# A nanobody against an actinomycete GDSL-type esterase/lipase

The target is a GDSL-type esterase/lipase family protein from Actinomycetes, possibly a single domain of it.

Target sequence: RYGNSFDKTIRTKTYPAIVKSLRAVHKKAPHARVAILTYPWILPKKTGCFPSMPVAKGDVPYLRNEQATLNSAVVRAAKKTHSVAVNLNGVSNGHDACKKAGVRWIEPVIGGSNPVIVHPNPLGERRMAKQAEKVLHLH

Starting nanobody: EVQLVESGGGQVETGGSLRLSCQASGSLKDPSYLAWFRQRPGKEREFVATIRIIGGRTTYGSSVKGRFTISRDNAKSTVYLQMNSLKPEDTAVYYCYAFRLFLNSWGQGTQVTVSS

Predicted starting complex, target first:
Amino acid sequence: RYGNSFDKTIRTKTYPAIVKSLRAVHKKAPHARVAILTYPWILPKKTGCFPSMPVAKGDVPYLRNEQATLNSAVVRAAKKTHSVAVNLNGVSNGHDACKKAGVRWIEPVIGGSNPVIVHPNPLGERRMAKQAEKVLHLH
Amino acid sequence: EVQLVESGGGQVETGGSLRLSCQASGSLKDPSYLAWFRQRPGKEREFVATIRIIGGRTTYGSSVKGRFTISRDNAKSTVYLQMNSLKPEDTAVYYCYAFRLFLNSWGQGTQVTVSS
């Protein structure tokens, strides 16, 4: 029900904005490779961690699918603009905000180690950078 | 972005009541949840109550269940926390919080002080 409104927003607003942003980067740096990263998984596939992530159990798969939709739009925008997509869906699986310190890449709303909630922590940032290096064939 | 402004805090005696409000500016079309958290003196921020925007399902922290009620006024983009039977341990800064998958916002907080 709610997913239809979110899907429309992604298609009509978010995707075009990503395309516009990538085109602007290409214009400012016409000889650079341009890459865009998807976001690490914020929530697990099924079982969340209420109240650290204040999402009811039944909504966890729904919100996970919403992130999948957004990540797909990022990948499609990269393709359309001849940019490189660094897709984190595979590598970030098992590292969502409901995992323990030392495993999670994303900090939970409460009970985390870092006040910047629902954003990558230092481990997450290192792993995202490592994946970007791999995708871009950097050494 | 959603800006959240809490109000309704103050001082009240044990057993008393207060009603907190959280006014959202900007669009609330997509938030999955609106919630209240609190931070008691010397403690970490803790969950108080949440309301799911679609369907209106509410969930409460165990220390407030039966005493606090979260509700929403769709017409005014406002979320309320009715706090009854207040105890000194309810003394805290209360924060409104809005969650949407890639956007999250805290209010600045409103102080509630419950005197003996």

Numbering runs sequentially along each chain and follows no antibody scheme. All structures and binding outcomes here are computed, and none has been measured.

In the starting design, the binder's CDR3 residues Leu101 and Phe102 lie against target Ile42, Gln67 and their neighbours. Binder Tyr33 in CDR1 hydrogen-bonds to target Asp59 and the Ala56 backbone, while Arg52 in CDR2 forms a salt bridge with the same aspartate. The framework's Phe37, Phe47 and Trp106 cover target loops around Phe50, Pro54 and Val109.

Each variant mutates the binder and is compared with the parent sequence, the best design up to that point.

## CDR3 and CDR1

As I read the prediction, proline in place of Phe102 is a non-event for binding. Proline keeps the contacts with target Tyr39 and Leu70 but gives up Ile42 and Gln67. Elsewhere, gains such as a salt bridge from binder Arg57 to target Asp59 may offset the losses. The parent sequence stays.

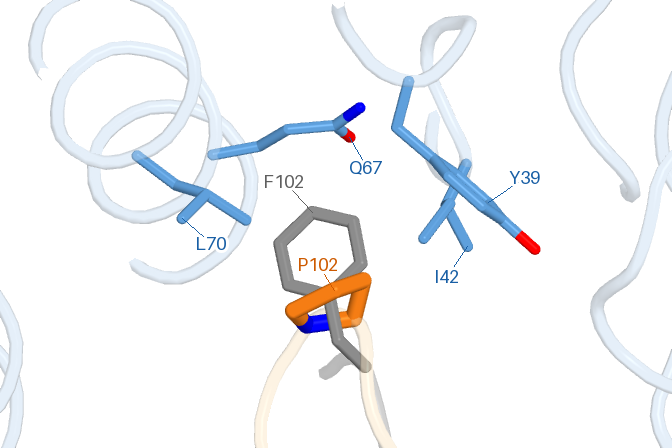
Proline in place of Phe102, with the old side chain gray, the new one orange, and target Tyr39, Ile42, Gln67 and Leu70 blue. Only one of the repeated predictions is pictured each time, with dashes for its possible hydrogen bonds; the text counts only contacts that most of the models share.

With leucine in place of Pro31 and isoleucine in place of Leu101, the predicted grip is about as tight as before. Position 31 only brushed target Tyr2 and now has no steady partner. Isoleucine retains target Ile42 and Gln67 while losing Glu66, so the hydrophobic contact largely survives. Neither mutation is kept.

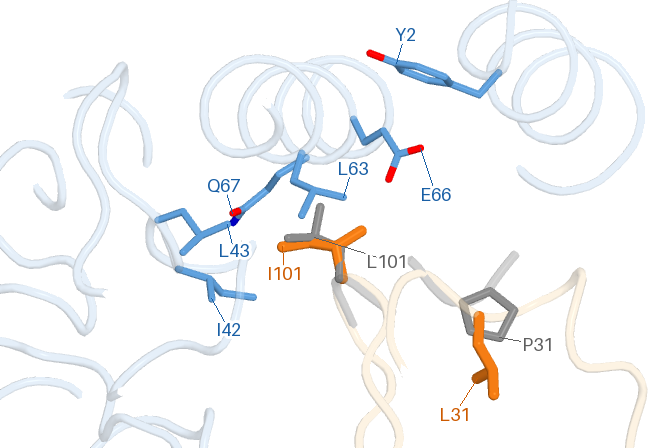
Leucine at 31 and isoleucine at 101, with target Tyr2, Ile42, Glu66 and Gln67.

On this prediction, leucine in place of Ser32 with glycine in place of Phe99 would make binding stronger. Serine hardly reached the target, whereas leucine rests against its Asp59 and Leu63. Glycine surrenders the contacts with target Met53 and Val55, and neighbouring binder Arg100 gains a hydrogen bond to target Tyr62. Added nonpolar contact at 32 is a plausible cause, though neither mutation is tested alone. Both enter the parent sequence.

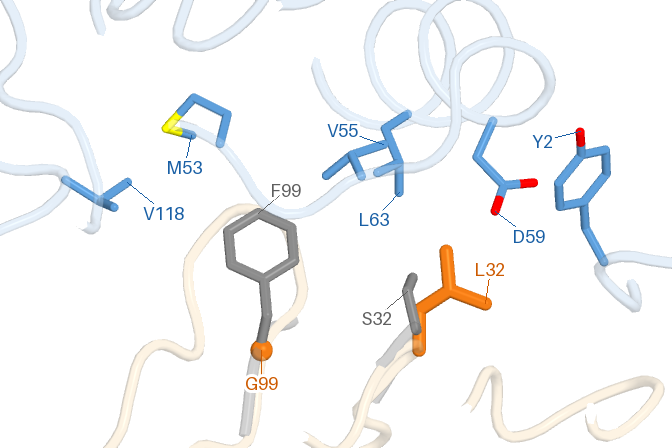
Leucine at 32 and glycine at 99, with target Met53, Val55, Asp59 and Leu63.

## CDR2 and CDR1 around target Asp59

For this binder, asparagine in place of both Thr50 and Arg52 is predicted to hinder binding severely. Position 50 still meets target Phe50, but the salt bridge from 52 to target Asp59 becomes a hydrogen bond, and binder Leu32 loses that aspartate. Short polar side chains may cover this surface poorly. The pair is dropped.

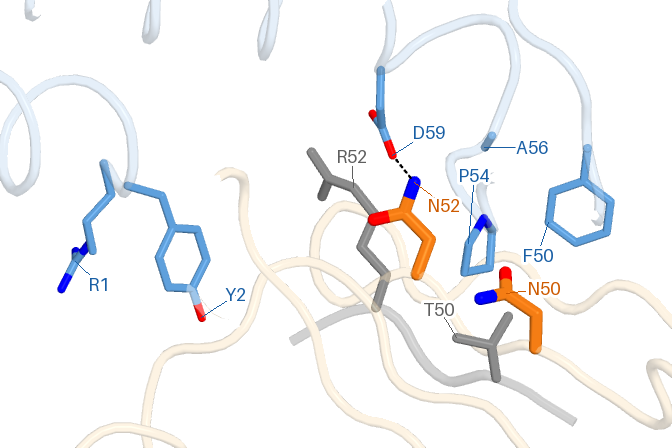
Asparagines at 50 and 52, with target Phe50, Pro54 and Asp59.

Computed for leucine in place of Arg52 with proline in place of Thr59: much weaker binding. Leucine finds no lasting contact to replace the salt bridge, and binder Tyr33 loses its bond to the target's Ala56 backbone. Proline still touches target Phe50 but could strain the binder's backbone, so either mutation may be responsible. Neither is kept.

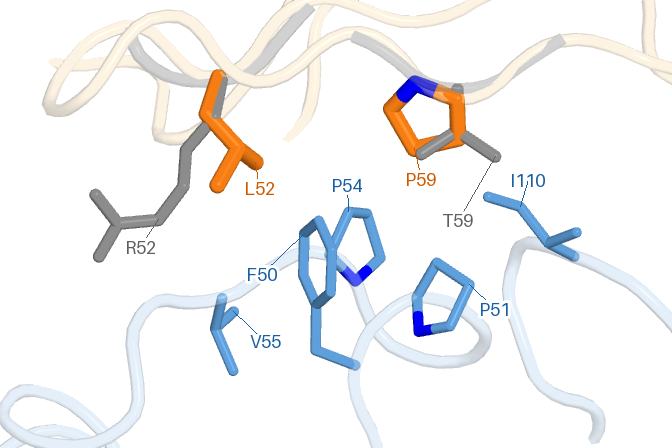
Leucine at 52 and proline at 59, with target Phe50, Pro51 and Pro54, and the old binder laid onto the new pose.

My guess from the model is that glutamate in place of Asp30 leaves binding essentially unchanged. Aspartate only grazed target Ser5, and the longer acid has no consistent contact, as might be expected at the rim of an interface. Asp30 stays.

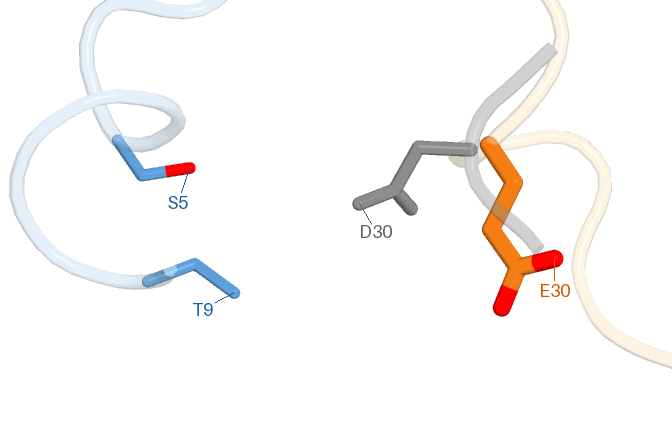
Glutamate in place of Asp30, with target Ser5 and Thr9.

The way I see it, lysine in place of Arg52 with methionine in place of Ile54 is a predicted loss for binding. Lysine preserves the salt bridge to target Asp59, and methionine keeps target Tyr2 but loses Arg1. Retaining the charge pair is apparently not enough, and the variant is set aside.

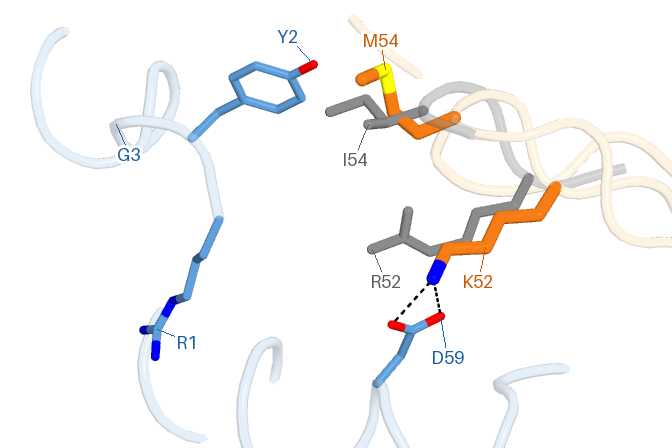
Lysine at 52 and methionine at 54, with target Arg1, Tyr2 and Asp59.

## The face of the target's Asp59–Leu70 helix

With phenylalanine in place of Tyr33 and glutamine in place of Arg100, the modelled grip is looser than before. Lacking the hydroxyl, position 33 loses its hydrogen bonds to target Ala56 and Asp59 and lies against Pro54. Glutamine merely skims target Phe6, where arginine had a hydrogen bond to Tyr62 and a salt bridge to Glu66. Both sites lose polar contacts, so the cost cannot be assigned to one. The parent sequence stands.

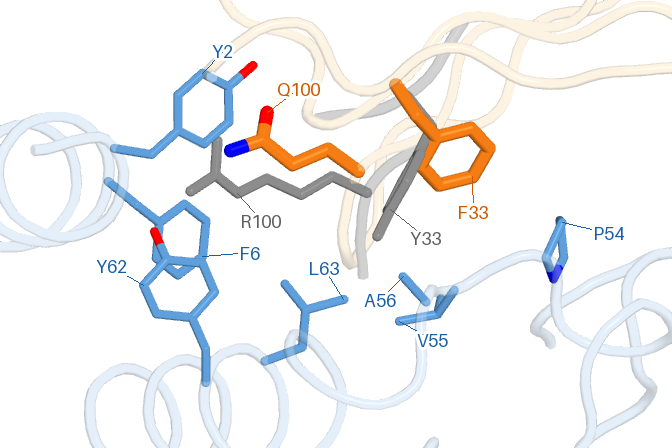
Phenylalanine at 33 and glutamine at 100, with target Phe6, Pro54, Ala56 and Tyr62.

On this prediction, phenylalanine in place of Leu101 would make binding weaker. The ring reaches target Phe6 but loses Leu43 and Leu63, and binder Phe102 comes away from target Gln67. This spot seems to suit a branched aliphatic side chain better than a flat ring. Leucine stays.

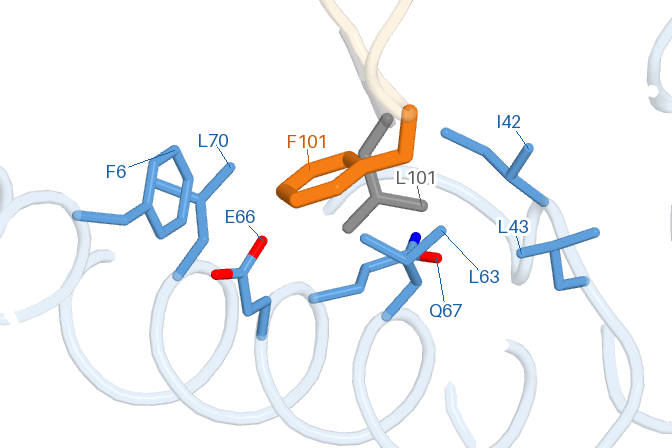
Phenylalanine in place of Leu101, with target Phe6, Ile42, Leu43 and Leu63.

For this binder, valine in place of Tyr33 with isoleucine in place of Asn104 hinders predicted binding. Valine scarcely reaches target Pro54, forfeiting tyrosine's hydrogen bonds and its contact with Val55. Isoleucine meets target Ile117 and Val118 just as asparagine did, which makes the missing ring the likelier cause. Both are discarded.

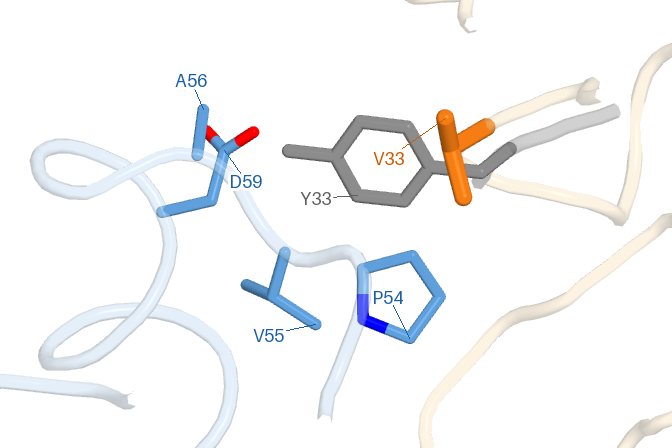
Valine in place of Tyr33, with target Pro54, Val55, Ala56 and Asp59.

Computed for methionine in place of Arg52: tighter binding. The salt bridge goes, and methionine lies along target Asp59, Tyr62 and Leu63 as the pose shifts. Binder Leu32 leaves target Asp59 for Phe6, Tyr62 and Glu66, while binder Tyr33 loses both hydrogen bonds. Nonpolar contact across the helix appears to outweigh those polar links. Methionine's unbranched reach may matter, since leucine found no partner here, albeit alongside a proline mutation. Met52 joins the parent sequence.

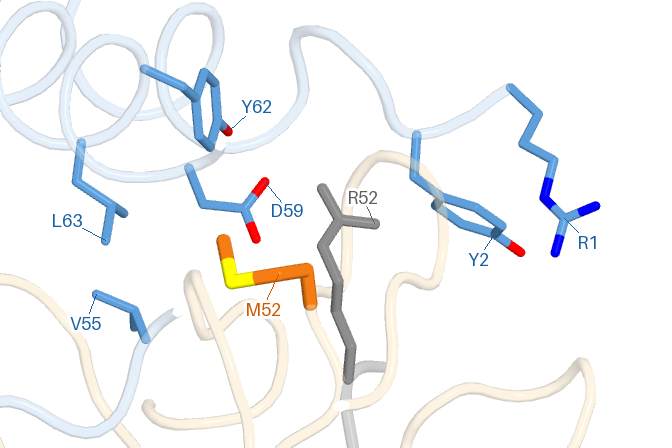
Methionine in place of Arg52, with target Asp59, Tyr62 and Leu63.

My guess from the model is that phenylalanine in place of Ile54 with tryptophan in place of Thr59 greatly weakens binding. Phenylalanine keeps target Tyr2 and Tyr62 but loses Gly3, and tryptophan adds target Ala56 to its Phe50 contact. Binder Leu32, however, loses target Phe6, Tyr62 and Glu66, suggesting that the added bulk unseats CDR1. The pair is dropped.

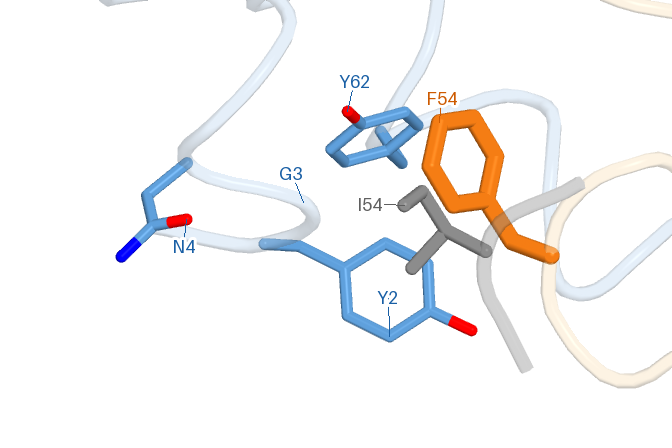
Phenylalanine in place of Ile54, with target Tyr2, Gly3 and Tyr62.

## CDR3, CDR1 and CDR2 across the target's loops and helix

As I read it, valine in place of Tyr97 with phenylalanine in place of Leu101 is a large predicted loss for binding. Tyrosine had rested on target Val109, and leucine on Phe6, Gln67 and Leu70. The variant cannot be placed reliably on the target, so no new contacts can explain the result, although phenylalanine at 101 was already unfavorable alone. Neither mutation is kept.

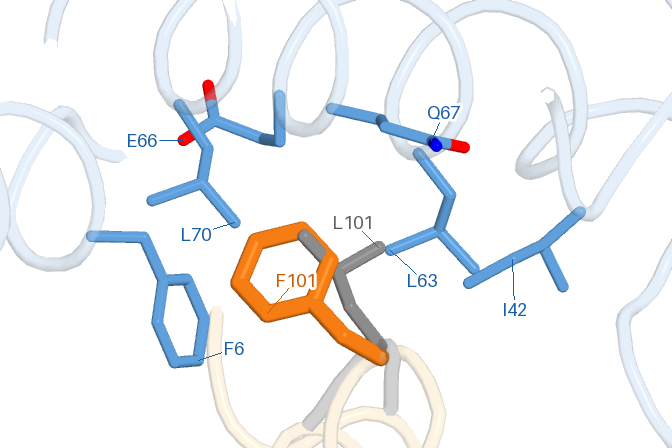
Phenylalanine in place of Leu101, with target Phe6, Gln67 and Leu70.

With phenylalanine in place of both Tyr33 and Gly99, the predicted grip is tighter than before. Tyrosine's hydrogen bonds are already gone in this pose, and phenylalanine keeps its contacts with target Pro54, Val55 and Leu63. At 99, where glycine had no steady partner, the restored ring meets target Ile42 and Val118 instead of the original Met53 and Val55. Filling that space probably helps, though the mutations are not separated. Both enter the parent sequence.

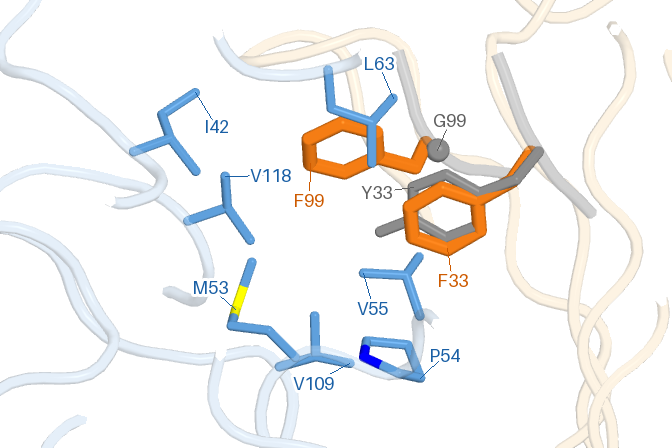
Phenylalanines at 33 and 99, with target Ile42, Pro54, Val55, Leu63 and Val118.

On this prediction, isoleucine in place of Phe99 would make binding far weaker. It holds target Val118 but loses Ile42. Binder Leu32 also loses target Tyr62 and Glu66, and binder Thr50 loses a hydrogen bond to the target's Pro54 backbone. Since glycine was tolerated earlier, isoleucine's branching near the backbone may matter as well as its shorter reach. Phe99 stays.

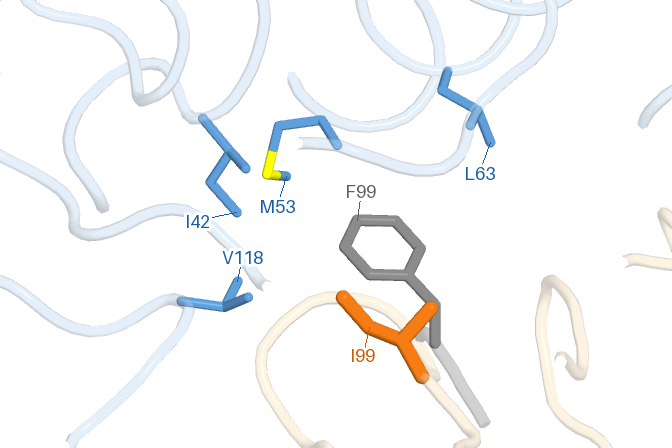
Isoleucine in place of Phe99, with target Ile42 and Val118.

For this binder, valine in place of Leu32 with asparagine in place of Met52 is expected to hinder binding badly. The pose shifts, and valine trades target Phe6, Tyr62 and Glu66 for Tyr2 and Val55, keeping Leu63. Asparagine leaves the helix to hydrogen-bond with the target's Pro54 backbone, and binder Phe33 loses target Val55 and Leu63. Shortening both side chains seems to release the helix. The variant is discarded.

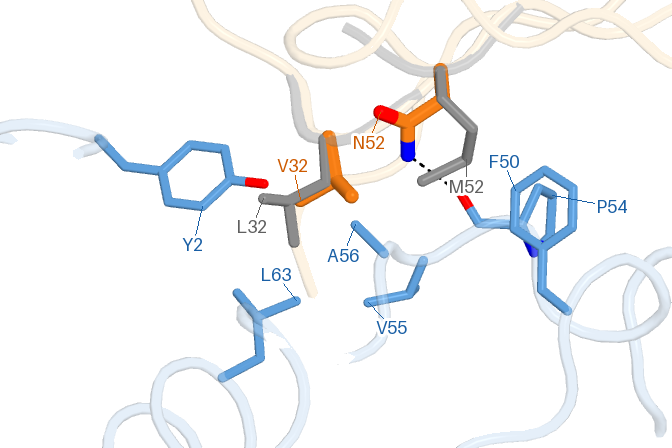
Valine at 32 and asparagine at 52, with target Tyr2, Pro54, Val55 and Leu63, and the old binder laid onto the new pose.

Computed for methionine in place of Ile54 with isoleucine in place of Tyr97: weaker binding. Methionine keeps target Tyr62 and adds Gly3 and Asn4, while isoleucine meets target Val109 and Ile117 as tyrosine did. The contacts do not explain the decline. Neither mutation is kept.

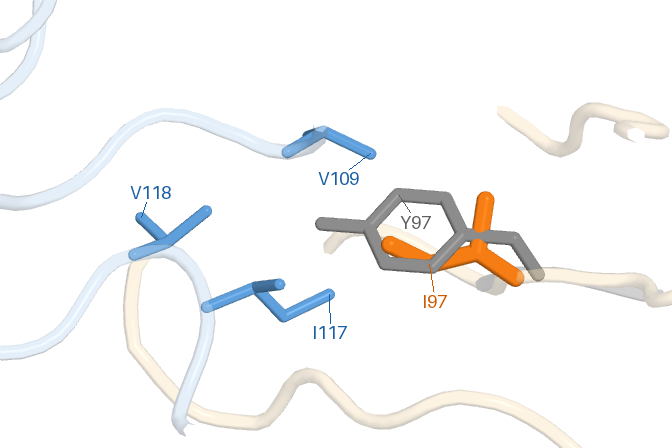
Isoleucine in place of Tyr97, with target Val109, Ile117 and Val118.

## What this target wants from a binder

The best design carries leucine in place of Ser32, phenylalanine in place of Tyr33 and methionine in place of Arg52, with Phe99 restored. Its interface is confidently modelled, and its predicted binding is far better than the starting design's.

Final sequence: EVQLVESGGGQVETGGSLRLSCQASGSLKDPLFLAWFRQRPGKEREFVATIMIIGGRTTYGSSVKGRFTISRDNAKSTVYLQMNSLKPEDTAVYYCYAFRLFLNSWGQGTQVTVSS

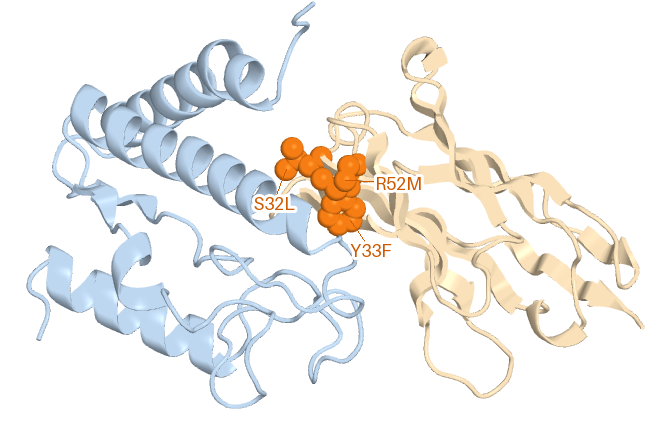
The final complex, with the target pale blue, the binder pale orange and the side chains that differ from the start as orange spheres.

The predictions favor nonpolar side chains that reach the target's helix at Tyr62 and Leu63: leucine at binder position 32, methionine at 52 and an aromatic ring at 33. Target Asp59 needs no salt bridge from position 52, though binder Arg57 supplies one in the final model.

In CDR3, they favor Phe99 spanning target Ile42 and Val118, and an aliphatic residue at 101 against target Ile42, Gln67 and Leu70. Binder Tyr97 is worth keeping beside target Val109 and Ile117, although it was only changed in pairs. Binder Phe37, Phe47 and Trp106 cover the target's hydrophobic loops but were never varied. Positions 30, 31 and 102 look more tolerant, at least in the earlier pose.

The predictions argue against isoleucine at binder position 99 and phenylalanine at 101. With less certainty, because these came in pairs, they also disfavor valine at 32 or 33, asparagine, leucine or lysine at 52, and bulky rings at 54 and 59.